# Binding beside a phenylalanine on a Clostridium protein

A phenylalanine, the only aromatic residue of the site, sits among the strands of our target, a heavy metal-binding domain-containing protein from Clostridium. Aliphatic side chains and a glutamate share those strands, while a helical flank carries positive charges.

The target sequence: MICAKCGEKLTEEMINSGLCYQCGQNICIQKETEIFNEKLKEEKLQKKKLQEKVLKEQIEHFLMTTGYNFEEYKIIKYNKVICAETVIGTGFFSEFSASLSDFFGVEDEGFASKLDEARSSATYKLIRKAINVNANAILGLDFDYALFSKNIIAVIVNGTAVTVEKL

The starting binder, an 86-residue miniprotein: GKTRVFRIPANDMTPDQLRERLRELIREGREIDGADKLVFIIRGNISLDEFLRVLNDVRDIEDISLRQLERVEQDPETNEFVVVIN

Here is the predicted structure of the unmutated complex.
């Protein structure tokens, strides 16, 4: 009787496993390696989920204003002027329009919903840009809208990323 | 300056595959070819809404501002998309 892995002749003591001692040890090592690798994969996934949760919490509570200060806070640094944009489809063509007022004058729940999503998406991007420059707040928040093409508009958000401390 | 034109047959691509392909070609055009203007002609069975989601993701990842996005057009008859990035 021979080892199923390497073909070495088996002693009577090894016949029950079908493997020589060395090949039995190698399979045990492989199983331990597989278990270790699965644990590492699970730890990386759990760490990623925690990082995403922390980022979402930071964004949800991120200080923003259209104004120039926050009550009970001192501005200690003006980090950077930042801007973010999202483009969306309007869902129709306008052959005679060169004005955004034509699109906003149309009562369409689908477009209104897309516009809300675009504002949220652009704001999320703006906050991420603020975080990337070590800011904890945004001043001068402002939304702009531009006709990009016949059936596409741009939703633009601007602000000044700042660092504030509670007084 | 230099213009690079890329034609992307996307009929068999998922949105994720198109996203990765666009990222690769943007880097190729800018870093390897040194191009000032990139033109993408994308032919596929993808809706305008889904295409714009891909484009917004690519713009976010590659840090492409709205000023750099010169043109985005869709041919409604062929469902072909043209994107010009400066």
């Amino acid at each position: 009787m021979i080892c199923a892995k390497c073909g070495e002749k088996l002693t009577e003591e090894m016949i029950n496993s079908g493997l020589c001692y060395q090949c039995g040890q190698n399979i045990c090592i492989q199983k331990e390696t597989e278990i270790f690798n699965e644990k590492l994969k699970e730890e990386k996934l759990q760490k990623k989920k925690l990082q995403e949760k922390v980022l979402k919490e930071q964004i949800e509570h991120f200080l923003m204003t259209t104004g120039y200060n926050f009550e009970e806070y001192k501005i200690i640094k003006y980090n950077k002027v930042i801007c973010a944009e999202t483009v969306i489809g309007t869902g129709f063509f306008s052959e005679f329009s060169a004005s955004l007022s034509d699109f906003f004058g149309v009562e369409d729940e689908g477009f209104a919903s897309k516009l809300d999503e675009a504002r949220s998406s652009a704001t999320y991007k703006l906050i991420r840009k603020a975080i990337n420059v070590n800011a904890n707040a945004i001043l001068g928040l402002d939304f702009d809208y531009a006709l990009f093409s016949k059936n596409i508009i741009a939703v633009i958000v601007n602000g000044t990323a700042v660092t504030v401390e509670k007084l | 300056g230099k213009t690079r034109v890329f034609r992307i047959p996307a009929n068999d691509m998922t949105p994720d595959q198109l996203r990765e392909r666009l990222r690769e070609l943007i880097r190729e055009g800018r870093e390897i070819d040194g191009a000032d203007k990139l033109v993408f002609i994308i032919r596929g069975n993808i809706s305008l809404d889904e295409f714009l989601r891909v484009l917004n993701d690519v713009r976010d990842i590659e840090d492409i501002s709205l000023r750099q996005l010169e043109r985005v057009e869709q041919d409604p008859e062929t469902n072909e998309f043209v994107v010009v990035i400066n």

All structures and binding outcomes here come from computation, not measurement. Each step changes the binder and is compared with the parent sequence, meaning the best design so far.

## The second helix and its neighbors

The first step combines L52Q, L69T, R71W and P76I. Binder Leu52 rests against target Ile88 and Ile152, Leu69 meets target Phe148, Arg71 grazes that ring, and Pro76 has no steady partner. Is predicted binding unaffected?

No, it drops sharply, and no reliable complex emerges. Making two hydrophobic contacts polar is a plausible cause, but the four changes cannot be separated.

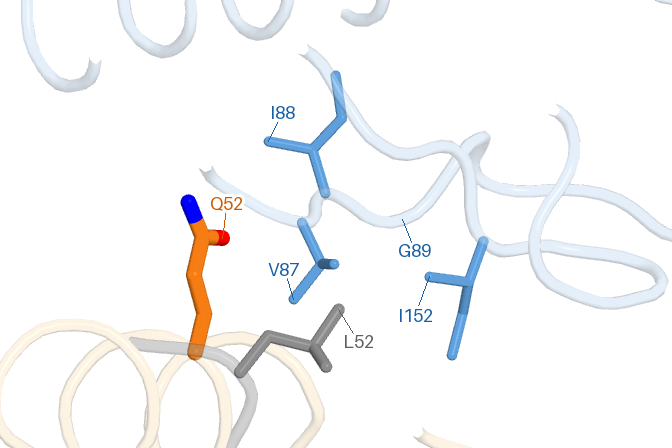
L52Q is overlaid on the parent pose near target Ile88 and Ile152, with the old side chain gray, the new one orange and target residues blue. Each close-up shows one of several predicted models, with close polar atoms joined by dashes; the text goes by what most predictions agree on, which may be fewer bonds.

Binder Asn56 touches target Thr86 and hydrogen-bonds to the Val87 backbone. Where does N56L belong: stronger, weaker or unchanged predicted binding?

Much weaker, with no convincing placement. Leucine is similar in size, but its side chain cannot hydrogen-bond, which probably matters here.

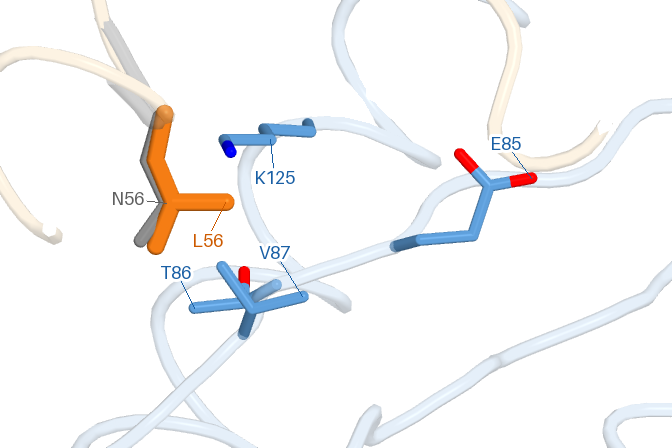
N56L is overlaid on the parent pose beside target Thr86 and Val87.

R59N with L69K replaces an arginine that bonds to target Glu85, through both backbone and side chain, and the leucine on target Phe148. What is the expected effect?

Binding is expected to diminish greatly, and the docking becomes uncertain. A charge beside Phe148 may be costly, though either change could be responsible.

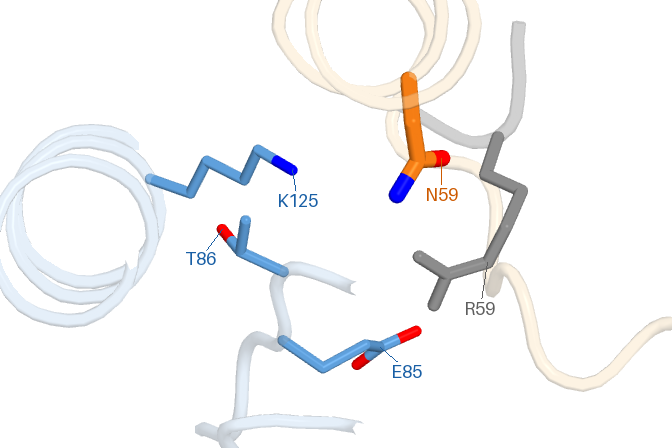
R59N is shown with target Glu85, Thr86 and Lys125.

L52K alters only the leucine against target Ile88 and Ile152. Is predicted binding lower or higher?

Far lower, without a dependable pose. The two isoleucines presumably offer nothing to compensate for burying a charge.

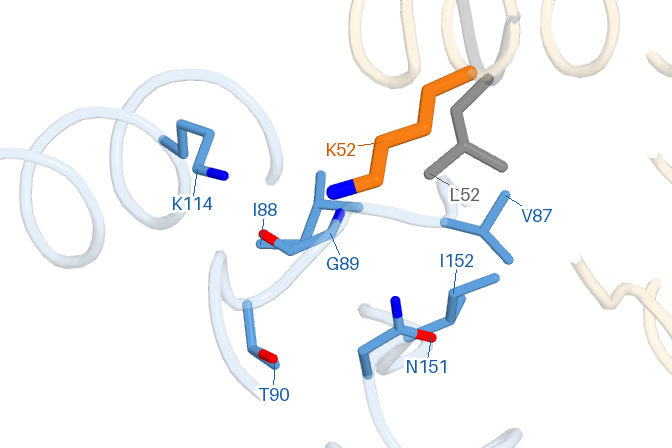
L52K is overlaid on the parent pose near target Ile88, Lys114 and Ile152.

N11D changes a loop residue without steady contacts, while N56S shortens the side chain bonded to target Val87. Is the interaction likely to be reinforced?

No, it is predicted to be badly undermined, leaving the binder's position unresolved. Serine may be too short to reach the backbone, although its effect is not isolated.

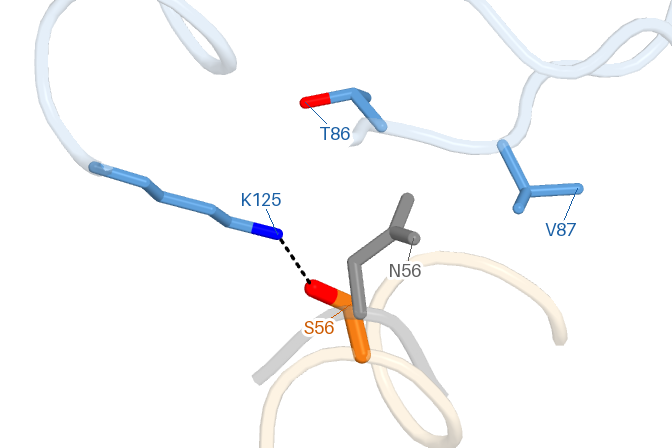
N56S is shown with target Thr86, Val87 and Lys125.

L52F substitutes an aromatic ring for the leucine touching target Ile88 and Ile152. Would predicted binding stay the same?

No, it falls steeply, and no trustworthy complex forms. Hydrophobicity alone seems insufficient, perhaps because the broad ring fits poorly.

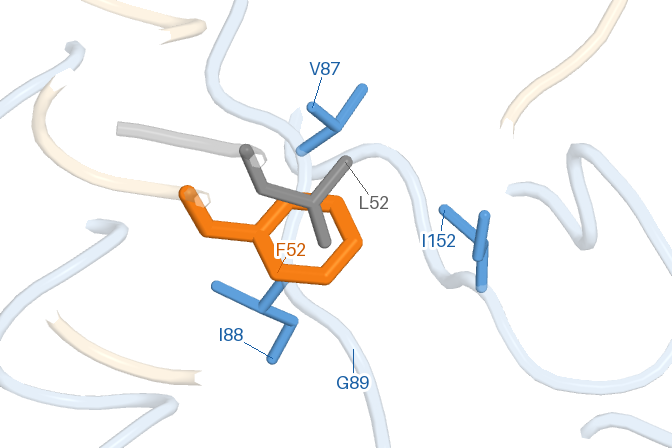
L52F is shown with target Ile88 and Ile152.

N56L now comes with V72A, changing the asparagine bonded to target Val87 and the valine against target Phe148 and Ile152. Is the predicted binder stronger, weaker or the same?

Much weaker, again without a settled pose. N56L already does this alone, so we learn little about alanine.

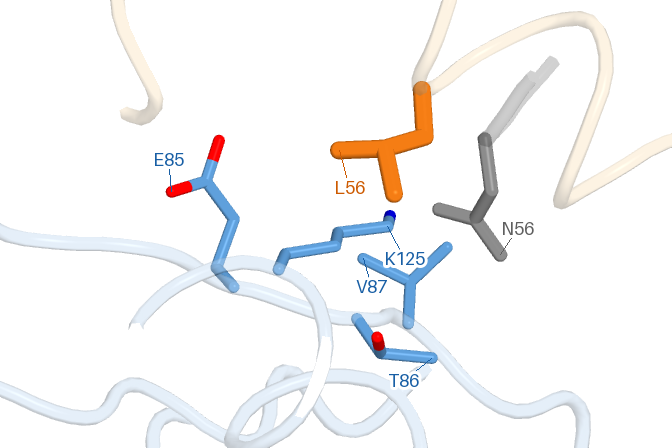
N56L is shown with target Thr86 and Val87.

N56S with L66P changes that same asparagine and a loop leucine, which contacts target Glu85, Phe148, Ala154 and Ile156 and makes a backbone hydrogen bond to Glu85. What should we expect?

Greatly diminished predicted binding, with no reliable arrangement. Proline lacks a backbone NH and restricts the loop, so the pair may disrupt two hydrogen bonds to one target strand.

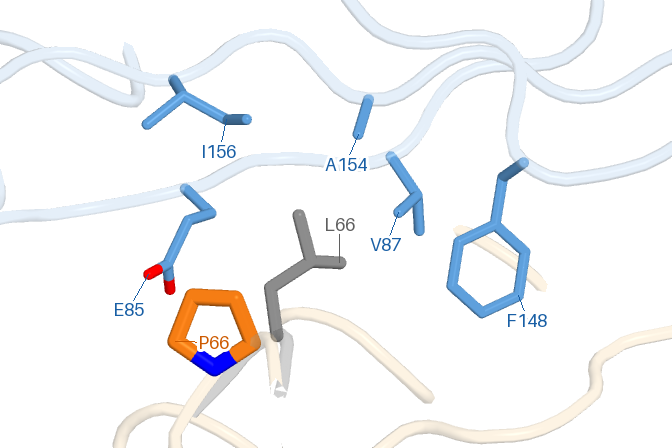
L66P is overlaid on the parent pose near target Glu85, Phe148, Ala154 and Ile156.

## The two ends of the helix

Binder Leu48 only brushes target Gly89, Asn151 and Ile152. Is computed binding lower or higher after L48S?

Lower. Serine makes no steady contact, and binder Leu66 loses target Ala154, although binder Arg53 gains a salt bridge to target Glu117. Even a marginal leucine may help seat the helix.

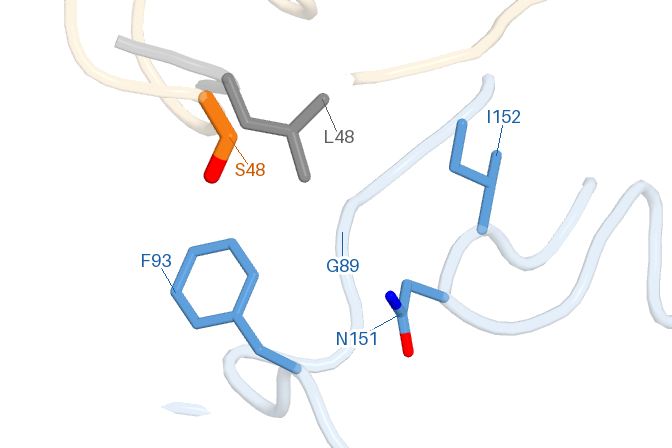
L48S is shown with target Gly89, Phe93, Asn151 and Ile152.

Consider I46M, D49E, N56S and D60E together. Binder Ile46 has no steady partner, Asp49 pairs with target Lys114, Asn56 bonds to target Val87, and Asp60 touches target Lys125 while pairing with Arg128. Is the interaction likely to strengthen?

No, it is predicted to weaken severely, and the pose is uncertain. The charges survive, but longer acids may sit differently. N56S, shared with two earlier losses, is also suspect.

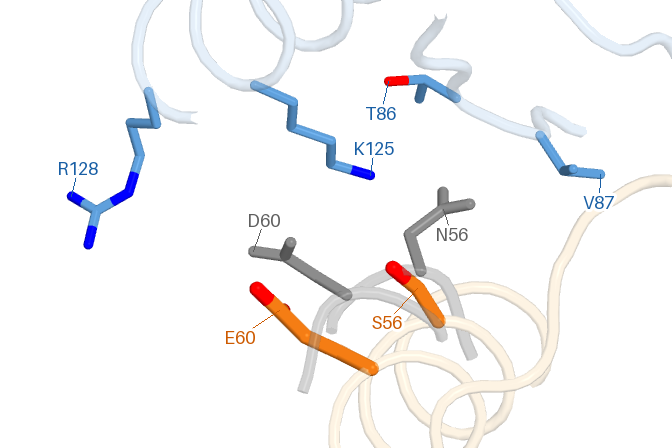
N56S and D60E are shown with target Thr86, Val87, Lys125 and Arg128.

R59E reverses the charge of the arginine that pairs with target Glu85 but also lies near the positive target Lys125. Would predicted binding be unaffected?

No, it drops heavily, with no credible docking. Repulsion from Glu85 probably outweighs any attraction to Lys125.

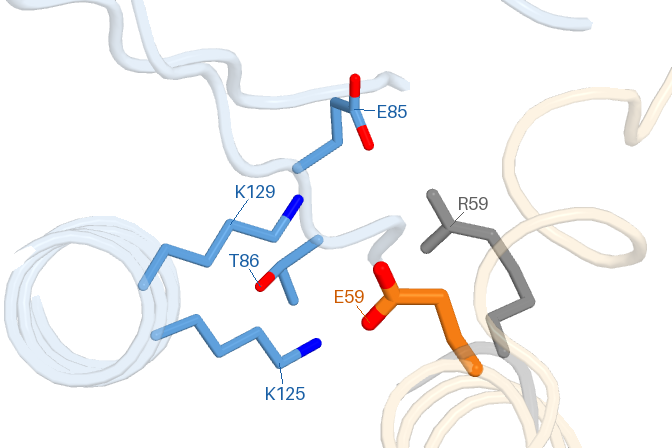
R59E is overlaid on the parent pose near target Glu85, Lys125 and Lys129.

The parent sequence is still the starting design. R59M replaces the arginine between target Glu85 and Lys125, while E77K changes a loop residue without steady contacts. Is predicted binding stronger, weaker or unchanged?

Stronger, and both changes enter the parent sequence. Neither new residue holds a steady contact, so the Glu85 salt bridge appears dispensable. Relieving repulsion from Lys125 may help, but neither change earns the credit alone.

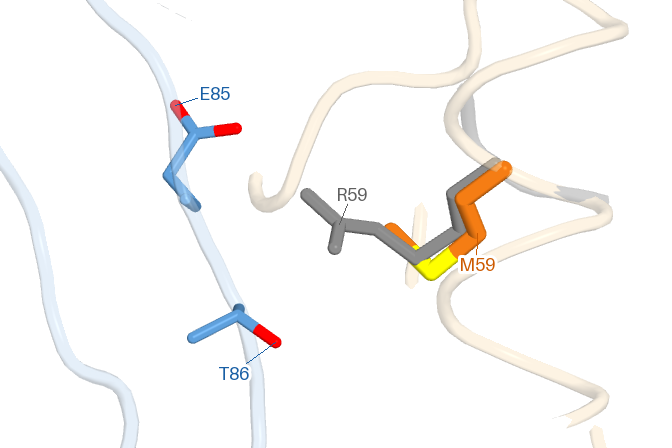
R59M is shown with target Glu85 and Thr86.

## The hydrophobic face and its borders

L52M puts a flexible chain in place of the leucine on target Ile88 and Ile152. What is the expected effect?

Binding is expected to diminish greatly. Methionine keeps both partners and adds target Val87, so the contacts do not explain the loss. Glutamine, lysine and phenylalanine variants also fare poorly, suggesting that leucine's branched shape matters.

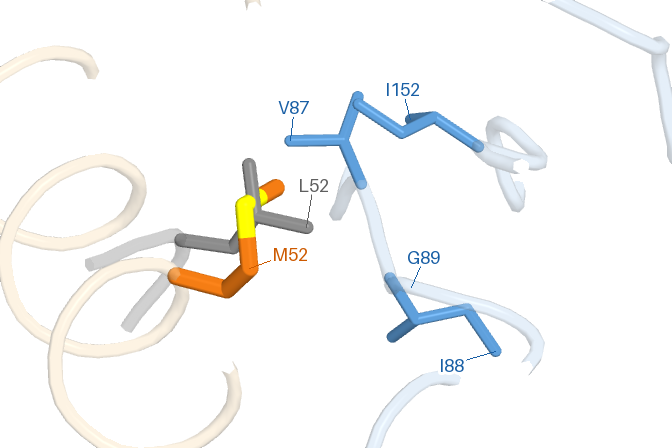
L52M is shown with target Val87, Ile88 and Ile152.

V72F enlarges the valine on the binder's third strand that meets target Phe148 and Ile152. Does predicted binding go down or up?

Down. The new ring touches Ile152 but not Phe148, and binder Leu66 loses target Ala154. The added bulk may shift the neighboring packing.

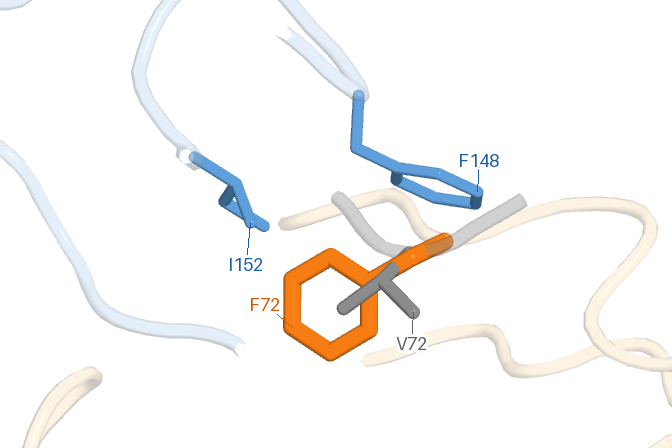
V72F is shown with target Phe148 and Ile152.

Binder Phe51, on the second helix, has no steady target contact. Is F51L likely to reinforce the interaction?

Yes, according to the prediction, and it joins the parent sequence. Leu51 has no steady partner either, but binder Leu48 now settles against target Ile152, suggesting an indirect adjustment of the helix.

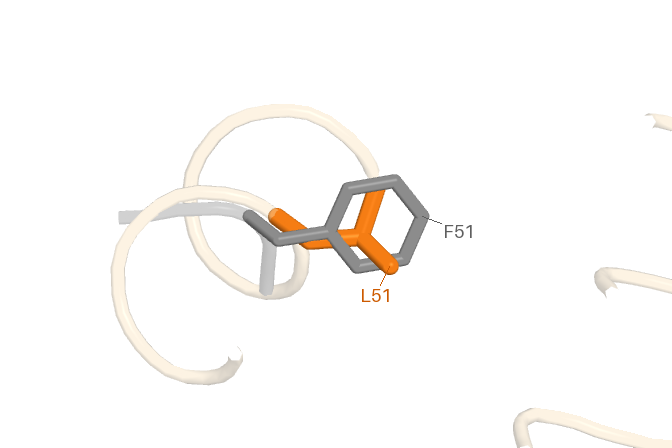
F51L is shown with no target residue close enough to draw.

L66Y replaces the loop leucine lying against target Glu85, Phe148, Ala154 and Ile156. Is it true that predicted binding is unaffected?

No, it drops. Tyrosine retains those partners and the backbone hydrogen bond to Glu85, so the contacts leave the decline unexplained.

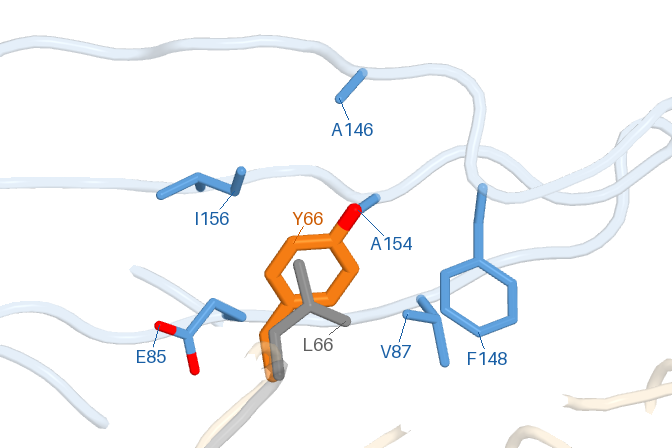
L66Y is shown with target Glu85, Phe148, Ala154 and Ile156.

Now take L51F, S65G, L66Y and L69I. Binder Leu51 lacks steady contacts, Ser65 skims target Glu85, Leu66 occupies the patch just described, and Leu69 touches target Phe148. Is this predicted binder stronger, weaker or the same?

Stronger, and all four changes are carried forward, restoring Phe51. Tyr66 keeps the backbone bond and now lies against target Cys83, Glu85 and Ile156. Ile69 holds target Phe148, while binder Met59 gains target Glu85 and Val87. Since tyrosine alone is unfavorable, context matters. Glycine may let the loop reposition the ring, but no variant tests this separately.

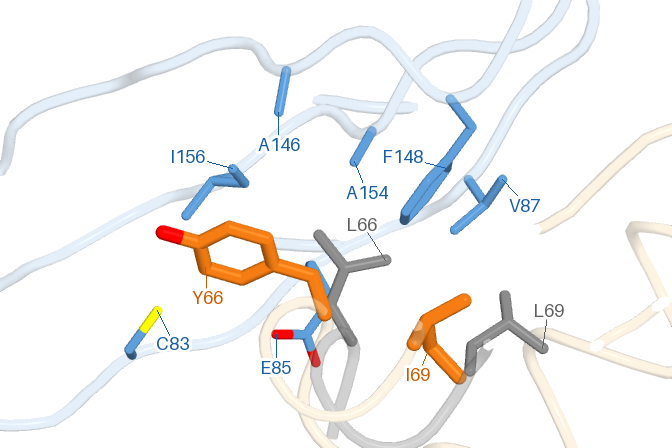
L66Y and L69I are shown with target Cys83, Glu85, Phe148 and Ile156.

D49L, M59K, E73W and Q74Y come together. Binder Asp49 pairs with target Lys114, and Met59 contacts target Glu85 and Val87. Binder Glu73 and Gln74 both graze target Ile152, with Gln74 also near target Asn151. What is the expected effect?

Binding is expected to diminish greatly, with no dependable complex, so the parent sequence stays. Losing a salt bridge and returning positive charge near target Lys125 could both contribute, as could the two bulky rings.

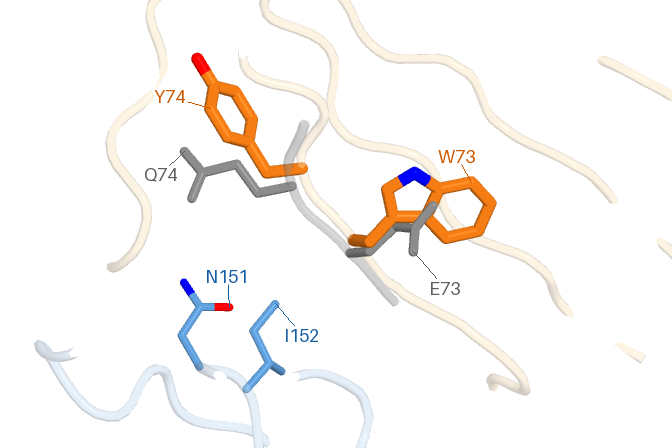
E73W and Q74Y are overlaid on the parent pose near target Asn151 and Ile152.

## The whole interface

The best design carries R59M, S65G, L66Y, L69I and E77K. It is predicted to bind far better than the start, and its interface is modelled with confidence.

Its sequence: GKTRVFRIPANDMTPDQLRERLRELIREGREIDGADKLVFIIRGNISLDEFLRVLNDVMDIEDIGYRQIERVEQDPKTNEFVVVIN

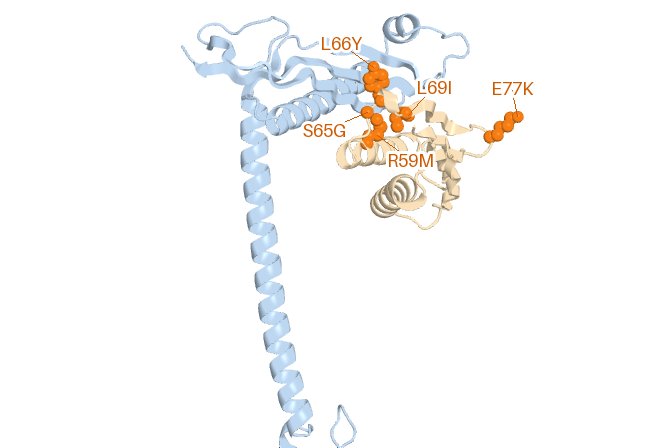
The final complex shows the target in pale blue, the binder in pale orange and side chains differing from the start as orange spheres.

The predictions favor a binder helix with Leu52 against target Ile88 and Ile152, Asn56 bonded to the target Val87 backbone, and Leu48 in support. Binder Asp49, Asp60 and Asp63 pair with target Lys114, Arg128 and Lys129 respectively, though none is tested alone. Position 59 does best with neutral methionine, which arrives alongside Lys77.

Beyond the helix, they favor moderately sized aliphatic residues at binder positions 69 and 72 around target Phe148. Position 66 supplies packing and a backbone bond to target Glu85, using leucine, or tyrosine with its accompanying changes. The predictions argue against replacing Leu52 or Asn56, and against serine at 48, glutamate at 59 or phenylalanine at 72.